# Editing an antibody against an Hpt domain

Our target is an Hpt domain-containing protein from Rhodobacterales: MIDWARVTELRSEIGPSEFEAVVDLFLEEVEALLARLREKPSPDLYEEDLHFLKGCAANLGFRDLARLCLKSERLAVEGRAEEVDLQPIFENYENSRTAFLDGVAGLAAEDSTVRRA

Our starting binder is an antibody Fv: VH: QVQLQQSGPRLVRPSQTLSLTCAISGDPGKAVVPEWSWIRQSPSRGLEWLGRTDLYSGLGNDYAVSVKSRITVNPDTSRNQFTLQLNSVTPEDTALYYCAREAWYLGSGEKIPFDYWGQGTLVTVSS VL: QSALTQPASVSGSPGQSITISCTGTSSDIGRSKYINWYQQHPDKAPKVLLYEVSKRASGVSSRFSGSKSGNTASLTISGLQAEDQADYHCSSLAFGRIWVFGGGTKLTVL

Modelled complex:
């Protein structure tokens, strides 16, 4: 579900002090897009929308979400946007976000323990 | 600021594989969704986009129709670099090859394609 | 062949305004919001001038402006200066998420 090696790499690249703010920005943008897709599905925009979701998912280490987005993006690129089912993407995002935030909270706790030791 | 440093041979014989490497360094900036491309330039064809990779998914590369049967763009996240492999080259593949970044900035929603370029590598395909 | 059509050359005198066109189809110019312009001086990599039709990249003079009408995008350079002498390229993100470029325009400042 989550590529924790990638998450650790991202945290190192940004720096622990800025990591939370950058993650919040990524999740905010992704959630805004998903809300729009839920409320007003627009197959004409799936190619662009699914590509954006795939890029964000891959960058954050949401491995399974990135795979789902890629599969659906390929359908849209092939002119088969009407065959795309967004529901697995919505469900995987919720599960991935939960797993990610729980794991990230664990990383912050480990940092605090190390500093006190 | 991102720096893109290219390397690879400048002379390739027909029917062989052209192989170039682009090493990425510097500060990528915050809240950017990057994609990495190869672009070539020749007097007869101008600029021609060849393909892209995102470095991280490992699943989704996009290639120009004109070369997709011969091209592979390979990410190497451990070295923060990506490579171009173009098989079965002919003299028509003689060109100045660039790597470049496509950036989608979060927050602003701006997409700035090819905001950073490598220095260019002139590749000659000749017997 | 280039997917987008640009004039091969344009010339102007210092202080004048010039316009470079970039013509394609509905699938690459007409419907695309990702239309960009690059400046390239001799022996240098291209540099982005405009993106999303009319937005200027950081540090780019307000003398550079862009527009789109139908299947034609335009780059306008006002107050032409000697250092504007360069090659200018347009690009668009076309259907299927592929980038297409114009053939390039050589601007000569006389």
């Amino acid at each position: 579900m989550i590529d924790w090696a990638r998450v650790t790499e991202l945290r190192s690249e940004i720096g622990p002090s800025e990591f939370e703010a950058v993650v919040d920005l990524f999740l905010e943008e992704v959630e805004a897009l998903l809300a729009r897709l839920r409320e007003k599905p627009s197959p004409d925009l799936y190619e662009e929308d699914l590509h954006f979701l795939k890029g964000c998912a891959a960058n954050l280490g949401f491995r399974d979400l990135a795979r789902l987005c890629l599969k659906s993006e390929r359908l849209a690129v092939e002119g088969r946007a009407e065959e795309v089912d967004l529901q697995p993407i919505f469900e995987n995002y919720e599960n991935s976000r939960t797993a990610f935030l729980d794991g990230v909270a664990g990383l912050a706790a480990e940092d605090s323990t190390v500093r006190r030791a | 600021q991102v720096q893109l440093q290219q390397s690879g041979p400048r002379l390739v014989r027909p029917s062989q594989t052209l192989s170039l490497t682009c090493a990425i360094s510097g500060d990528p900036g915050k809240a950017v969704v990057p994609e990495w491309s190869w672009i070539r330039q020749s007097p007869s064809r101008g600029l021609e986009w060849l393909g892209r990779t995102d470095l991280y998914s490992g699943l989704g590369n996009d290639y120009a129709v004109s070369v997709k049967s011969r091209i592979t763009v390979n990410p190497d996240t451990s070295r923060n670099q990506f490579t171009l492999q173009l098989n079965s080259v002919t003299p028509e593949d003689t060109a100045l090859y660039y790597c470049a970044r496509e950036a989608w900035y979060l927050g602003s929603g701006e997409k700035i394609p090819f905001d950073y370029w490598g220095q260019g590598t002139l590749v000659t395909v000749s017997s | 062949q280039s997917a987008l059509t640009q004039p091969a050359s344009v010339s102007g005198s210092p202080g004048q305004s010039i316009t470079i066109s970039c013509t394609g189809t509905s699938s690459d110019i007409g419907r695309s919001k990702y239309i960009n312009w690059y400046q390239q001086h001799p022996d240098k990599a291209p540099k982005v001038l405009l993106y999303e039709v009319s937005k200027r990249a950081s540090g780019v003079s307000s003398r550079f402006s862009g527009s789109k009408s139908g299947n034609t995008a335009s780059l306008t350079i006002s107050g032409l200066q000697a250092e504007d002498q360069a090659d200018y390229h347009c690009s668009s993100l076309a259907f299927g998420r592929i980038w297409v470029f114009g053939g390039g325009t050589k601007l000569t400042v006389l």

The site is helical, with a largely nonpolar patch around V22, L25, F26 and F52, a stretch from H51 to N59, and charged residues such as E47, E48 and E73. Target residues carry no prefix, while H: and L: mark the binder's heavy and light chains, each numbered sequentially. Every complex we discuss is modelled, and every outcome is predicted rather than measured.

## H:L59R and H:G107I

We flag H:L59R with H:G107I as probably far looser than the running best, our starting design. Beforehand, H:L59 in CDR-H2 rests against R67, and the backbone of H:G107 in CDR-H3 hydrogen-bonds to E29. Afterwards, the candidate cannot be placed reliably, so we have no new contacts to read. A branched residue may distort the glycine's loop, but the arginine could equally be responsible.

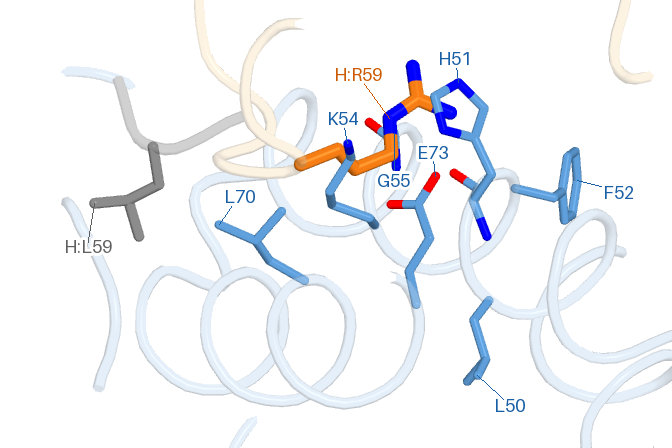
H:L59R is overlaid on the earlier design's pose near H51, K54, L70 and E73, with the old side chain gray, the new one orange and target residues blue. These views use one predicted model apiece and draw its polar contacts as dashes; the description keeps to bonds found in a majority of the models.

## H:A31K and L:G96S

The predicted interface with H:A31K and L:G96S is likely worse than that of the running best. In CDR-H1, lysine settles against L25, which alanine only grazes. In CDR-L3, serine loses the glycine's backbone hydrogen bond to E47 and merely brushes E47 and V77. That bond may need a backbone shape glycine adopts more easily, though we cannot separate the two edits.

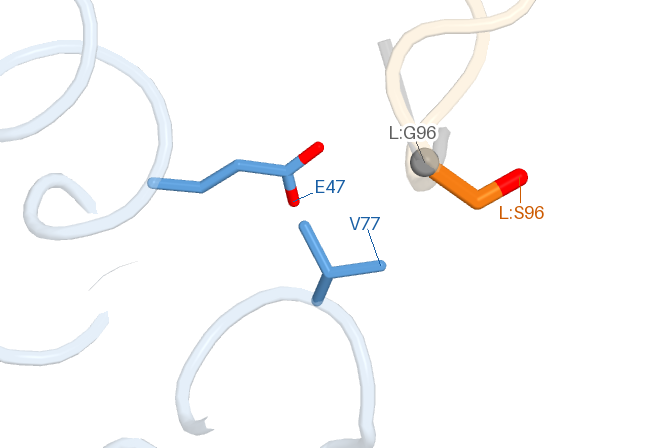
L:G96S is shown beside target residues E47 and V77.

## L:R97K

With L:R97K, the binder appears in the model to bind less tightly. This CDR-L3 arginine lies against E47 and H51, hydrogen-bonds to both, and forms a salt bridge with E73. Lysine keeps only the salt bridge and brings its charge near the positive K54 and R74. So even a conservative substitution can cost packing and put a charge among unfavorable neighbors.

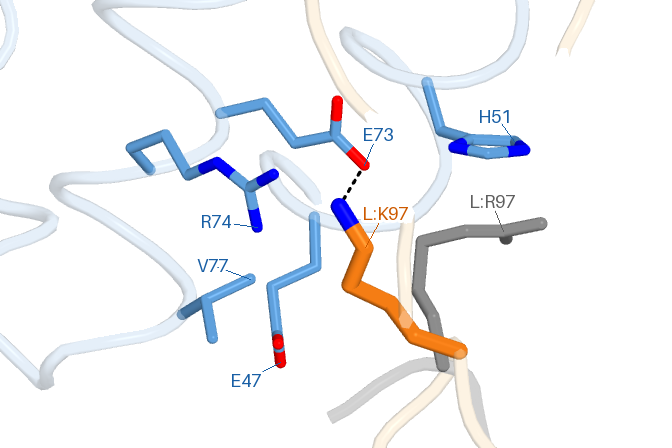
L:R97K is shown with E47, H51, E73 and R74.

## H:E35T and H:W104R

With H:E35T and H:W104R in place, the binder is predicted to underperform the running best by a wide margin. These edits remove a glutamate that hydrogen-bonds to H51 from CDR-H1 and a tryptophan that leans on F52 from CDR-H3. No dependable complex emerges. Threonine may be too short for the bond, and arginine may be a poor substitute for the broad aromatic ring.

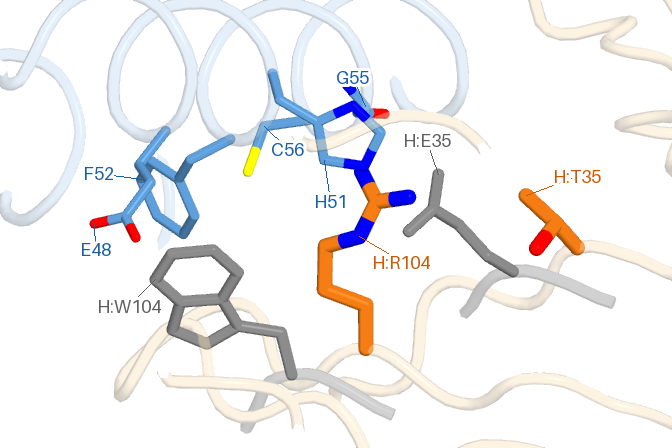
H:W104R and H:E35T are shown with E48, H51, F52 and G55.

## H:S57N and L:R97G

We flag H:S57N with L:R97G as probably indistinguishable from the running best. In CDR-H2, asparagine loses the serine's faint touch on A58. Glycine retains only the backbone bond to E47, and both L:K33 and L:Y34 lose their polar links to E48. The contacts don't explain the tie, but it suggests that the arginine is replaceable. We still hold the starting design.

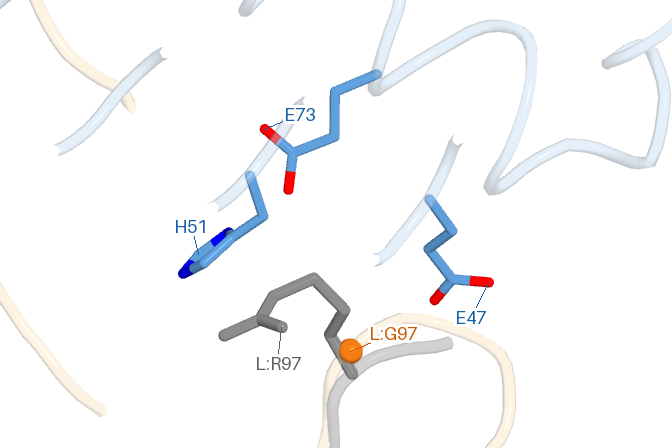
L:R97G is shown with E47, H51 and E73.

## H:K30Y, H:D54Y and H:E110R

The predicted interface with H:K30Y, H:D54Y and H:E110R is likely better than that of the running best. In CDR-H1, H:Y30 lies against V22 and L25, where lysine hardly reaches V22. In CDR-H2, aspartate only skims A58, while H:Y54 covers K54 and G55 and hydrogen-bonds to H51. Position H:110 in CDR-H3 has no lasting contact either way.

Elsewhere, H:L59 shifts from R67 to A58, and L:R97 loses its bond to H51. The rings plausibly bury more surface, but no single edit can claim the gain. We carry all three forward.

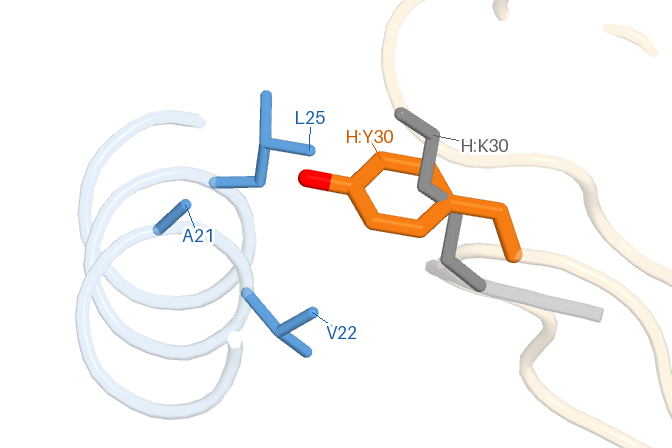
H:K30Y is shown with A21, V22 and L25.

## H:P113I and L:F95R

With H:P113I and L:F95R, the modelled binder appears to bind more tightly. Neither residue at H:113 in CDR-H3 holds onto the target, and in CDR-L3 arginine only grazes E47, where phenylalanine sits against it. The new contacts lie elsewhere: H:V33 meets C56, H:R110 forms a salt bridge with E48, and L:R97 regains its bond to H51. Perhaps removing proline lets the loop resettle, or the added positive charge suits this acidic area. Both edits join the running best.

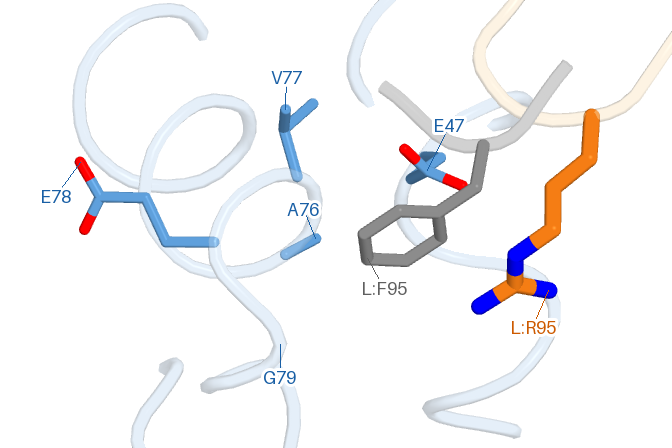
L:F95R is shown with E47, V77 and E78.

## H:W104S and H:R110I

With H:W104S and H:R110I in place, the binder is expected to underperform the running best. Serine gives up the tryptophan's contacts with H51 and F52. Isoleucine reaches F52 and removes a positive charge near R36, but forfeits salt bridges to E48 and D49. Apparently the new nonpolar contact cannot repay the combined losses.

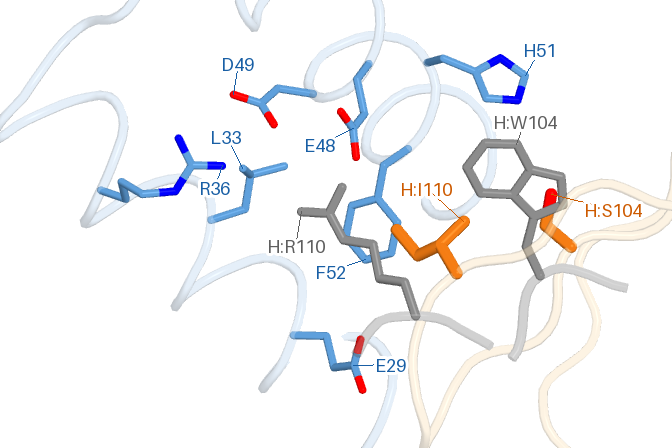
H:R110I and H:W104S are shown with R36, E48, D49, H51 and F52.

## L:R97I

We flag L:R97I as probably far tighter than the running best in the prediction. By now, the arginine's contacts have narrowed to H51. Isoleucine gives up that hydrogen bond but fits against E47, E48 and H51 together, and H:R52 also comes to rest on H51. Meanwhile, E48 loses its salt bridge with H:R110 and its hydrogen bond with L:Y34.

Why would a nonpolar residue suit polar neighbors? Glutamate and histidine have carbon surfaces too, and a compact, branched side chain may cover them without the cost of burying its own charge. Here one edit owns the gain, and we keep it.

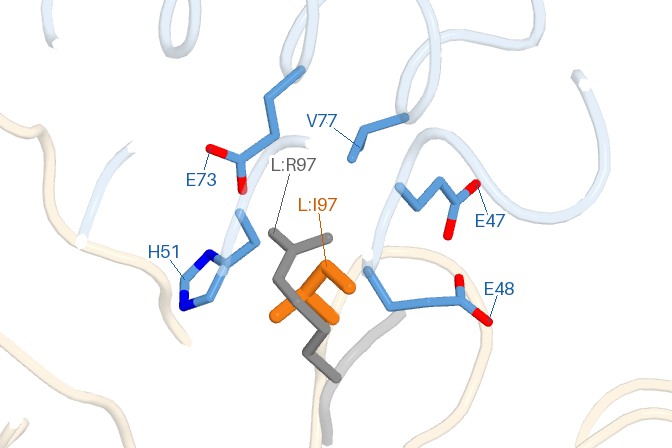
L:R97I is shown with E47, E48, H51 and E73.

## H:Y54L

The predicted interface with H:Y54L is likely equal to that of the running best. Leucine covers K54 and G55 as tyrosine does, and H:L59 picks up A66. An aromatic ring therefore seems optional here, but without a gain we keep tyrosine.

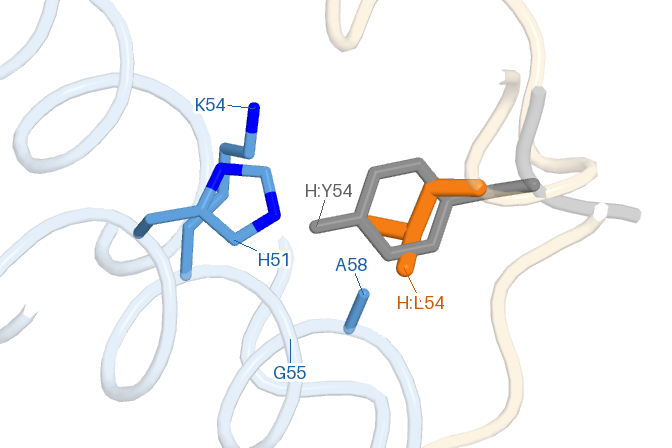
H:Y54L is shown with H51, K54, G55 and A58.

## H:E35H and L:Y34T

With H:E35H and L:Y34T, the modelled binder appears to bind far less tightly. Histidine loses the glutamate's hydrogen bond and packing with H51, while threonine in CDR-L1 loses the tyrosine's contact with E48. The losses spread to the L:G96 bond with E47 and the L:I97 contact with E48. New links from H:L59 to K54 and H:R110 to E48 don't compensate. This is another large drop involving H:E35, suggesting that its bond matters, although each time a second edit accompanies it.

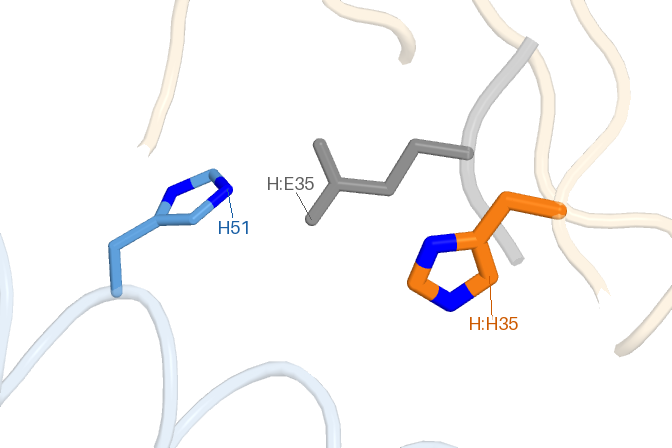
H:E35H is shown beside target residue H51.

## H:L59F and H:L106H

With H:L59F and H:L106H in place, the binder is predicted to fall far below the running best. There, H:L59 touches A58 and makes a backbone hydrogen bond to K54, while H:L106 in CDR-H3 nestles among L25, F26, E29 and F52. The candidate's placement is too uncertain to interpret. Polar histidine may suit that oily patch poorly, or phenylalanine may crowd its surroundings.

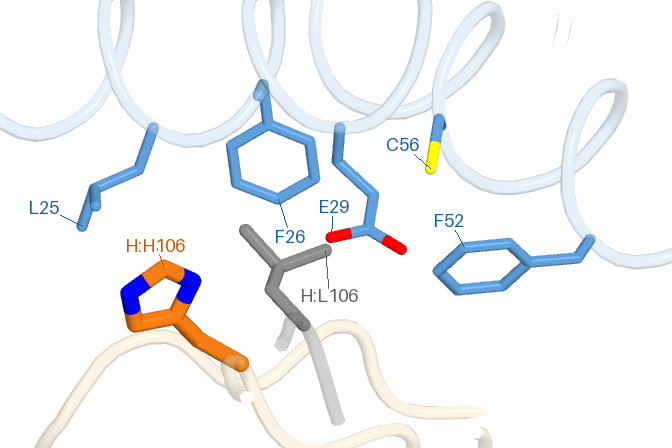
H:L106H is overlaid on the earlier design's pose among L25, F26, E29 and F52.

## H:Y54H

We flag H:Y54H as probably indistinguishable from the running best. Histidine only brushes H51 and K54, giving up the tyrosine's closer fit on K54 and G55. With tyrosine, leucine and histidine faring alike, that packing seems to contribute little. Tyrosine stays.

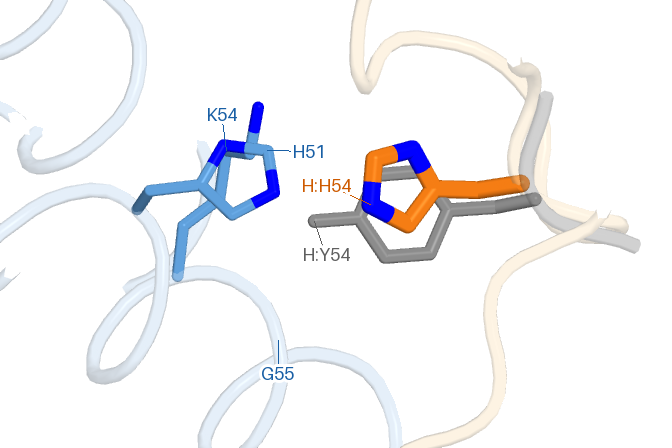
H:Y54H is shown with H51, K54 and G55.

## H:Y56D

The predicted interface with H:Y56D is likely on a par with that of the running best. This CDR-H2 tyrosine lies against R6, A58 and N59 and hydrogen-bonds to R6 and N59, whereas aspartate makes no persistent contact. The contacts don't account for the tie, a reminder that a well-connected residue can be dispensable. The running best is unchanged.

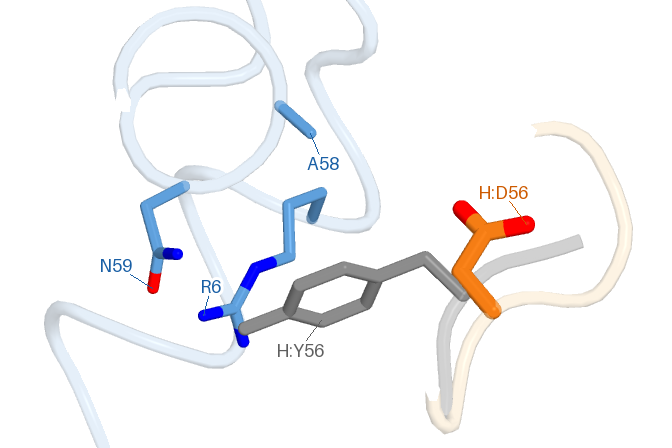
H:Y56D is shown with R6, A58 and N59.

## H:L106F, L:K33M and L:I97H

With H:L106F, L:K33M and L:I97H, the binder appears in the model to bind less tightly. Phenylalanine keeps the leucine's neighbors, and methionine in CDR-L1 skims L45 just as lysine does. Histidine hydrogen-bonds to H51, E73 and the backbone of E47, but its packing trades E48 for E73.

Around them, H:V33 moves from F26 to F52, H:W104 gains E48, and H:R52 leaves H51. The larger ring may displace its neighbors, or histidine's bonds may not repay the loss of bound water. Either way, extra hydrogen bonds don't guarantee a better candidate.

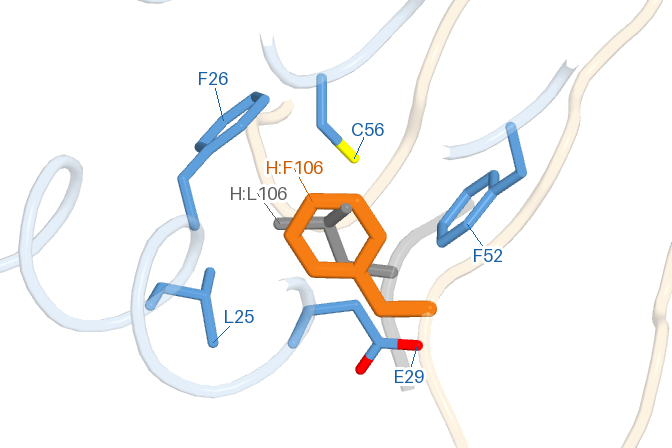
H:L106F is shown with L25, F26, E29 and F52.

## H:Y30F

With H:Y30F in place, the binder is predicted to underperform the running best. Removing the hydroxyl preserves contact with V22 but loses I14. Across the interface, L:G96 loses its bond to E47 and L:I97 leaves E48, while H:R110 and L:Y34 regain polar links to E48. The hydroxyl has no evident hydrogen-bond partner on the target, so its extra reach may instead help seat the whole binder.

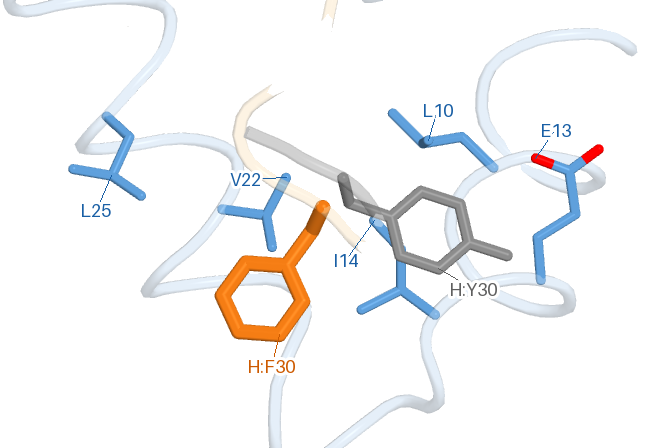
H:Y30F is shown with I14, V22 and L25.

## What this target wants

Our overall best is the candidate that adds L:R97I to H:K30Y, H:D54Y, H:E110R, H:P113I and L:F95R. It has a confidently modelled interface and is predicted to bind far better than the start.

Here is its sequence: VH: QVQLQQSGPRLVRPSQTLSLTCAISGDPGYAVVPEWSWIRQSPSRGLEWLGRTYLYSGLGNDYAVSVKSRITVNPDTSRNQFTLQLNSVTPEDTALYYCAREAWYLGSGRKIIFDYWGQGTLVTVSS VL: QSALTQPASVSGSPGQSITISCTGTSSDIGRSKYINWYQQHPDKAPKVLLYEVSKRASGVSSRFSGSKSGNTASLTISGLQAEDQADYHCSSLARGIIWVFGGGTKLTVL

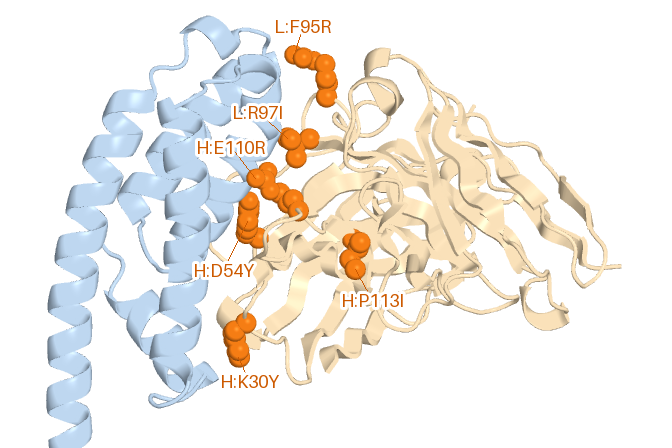
The whole final complex shows the target in pale blue and the binder in pale orange, with side chains that differ from the start as orange spheres.

Single edits give us the clearest lessons. The predictions favor a branched, nonpolar isoleucine at L:97, against E47, E48 and H51, and tyrosine at H:30, reaching I14 and V22. They disfavor lysine at the former and phenylalanine at the latter, however conservative those choices look.

Grouped edits support the rest more tentatively. The predictions favor keeping glutamate at H:35 for H51, a large aromatic at H:104 over H51 and F52, and leucine at H:106 in the nonpolar patch. They also favor arginines at H:110 and L:95 near D49 and E47, tyrosine at L:34 against E48, and glycines at H:107 and L:96, whose backbones bond to E29 and E47.

Positions H:54 and H:56 tolerate the replacements we see for their tyrosines. The changes to avoid, on these predictions, are those that enlarge H:L59, add side chains to those glycines, remove H:E35, or put polar residues where H:W104 and H:L106 cover the target's nonpolar surface.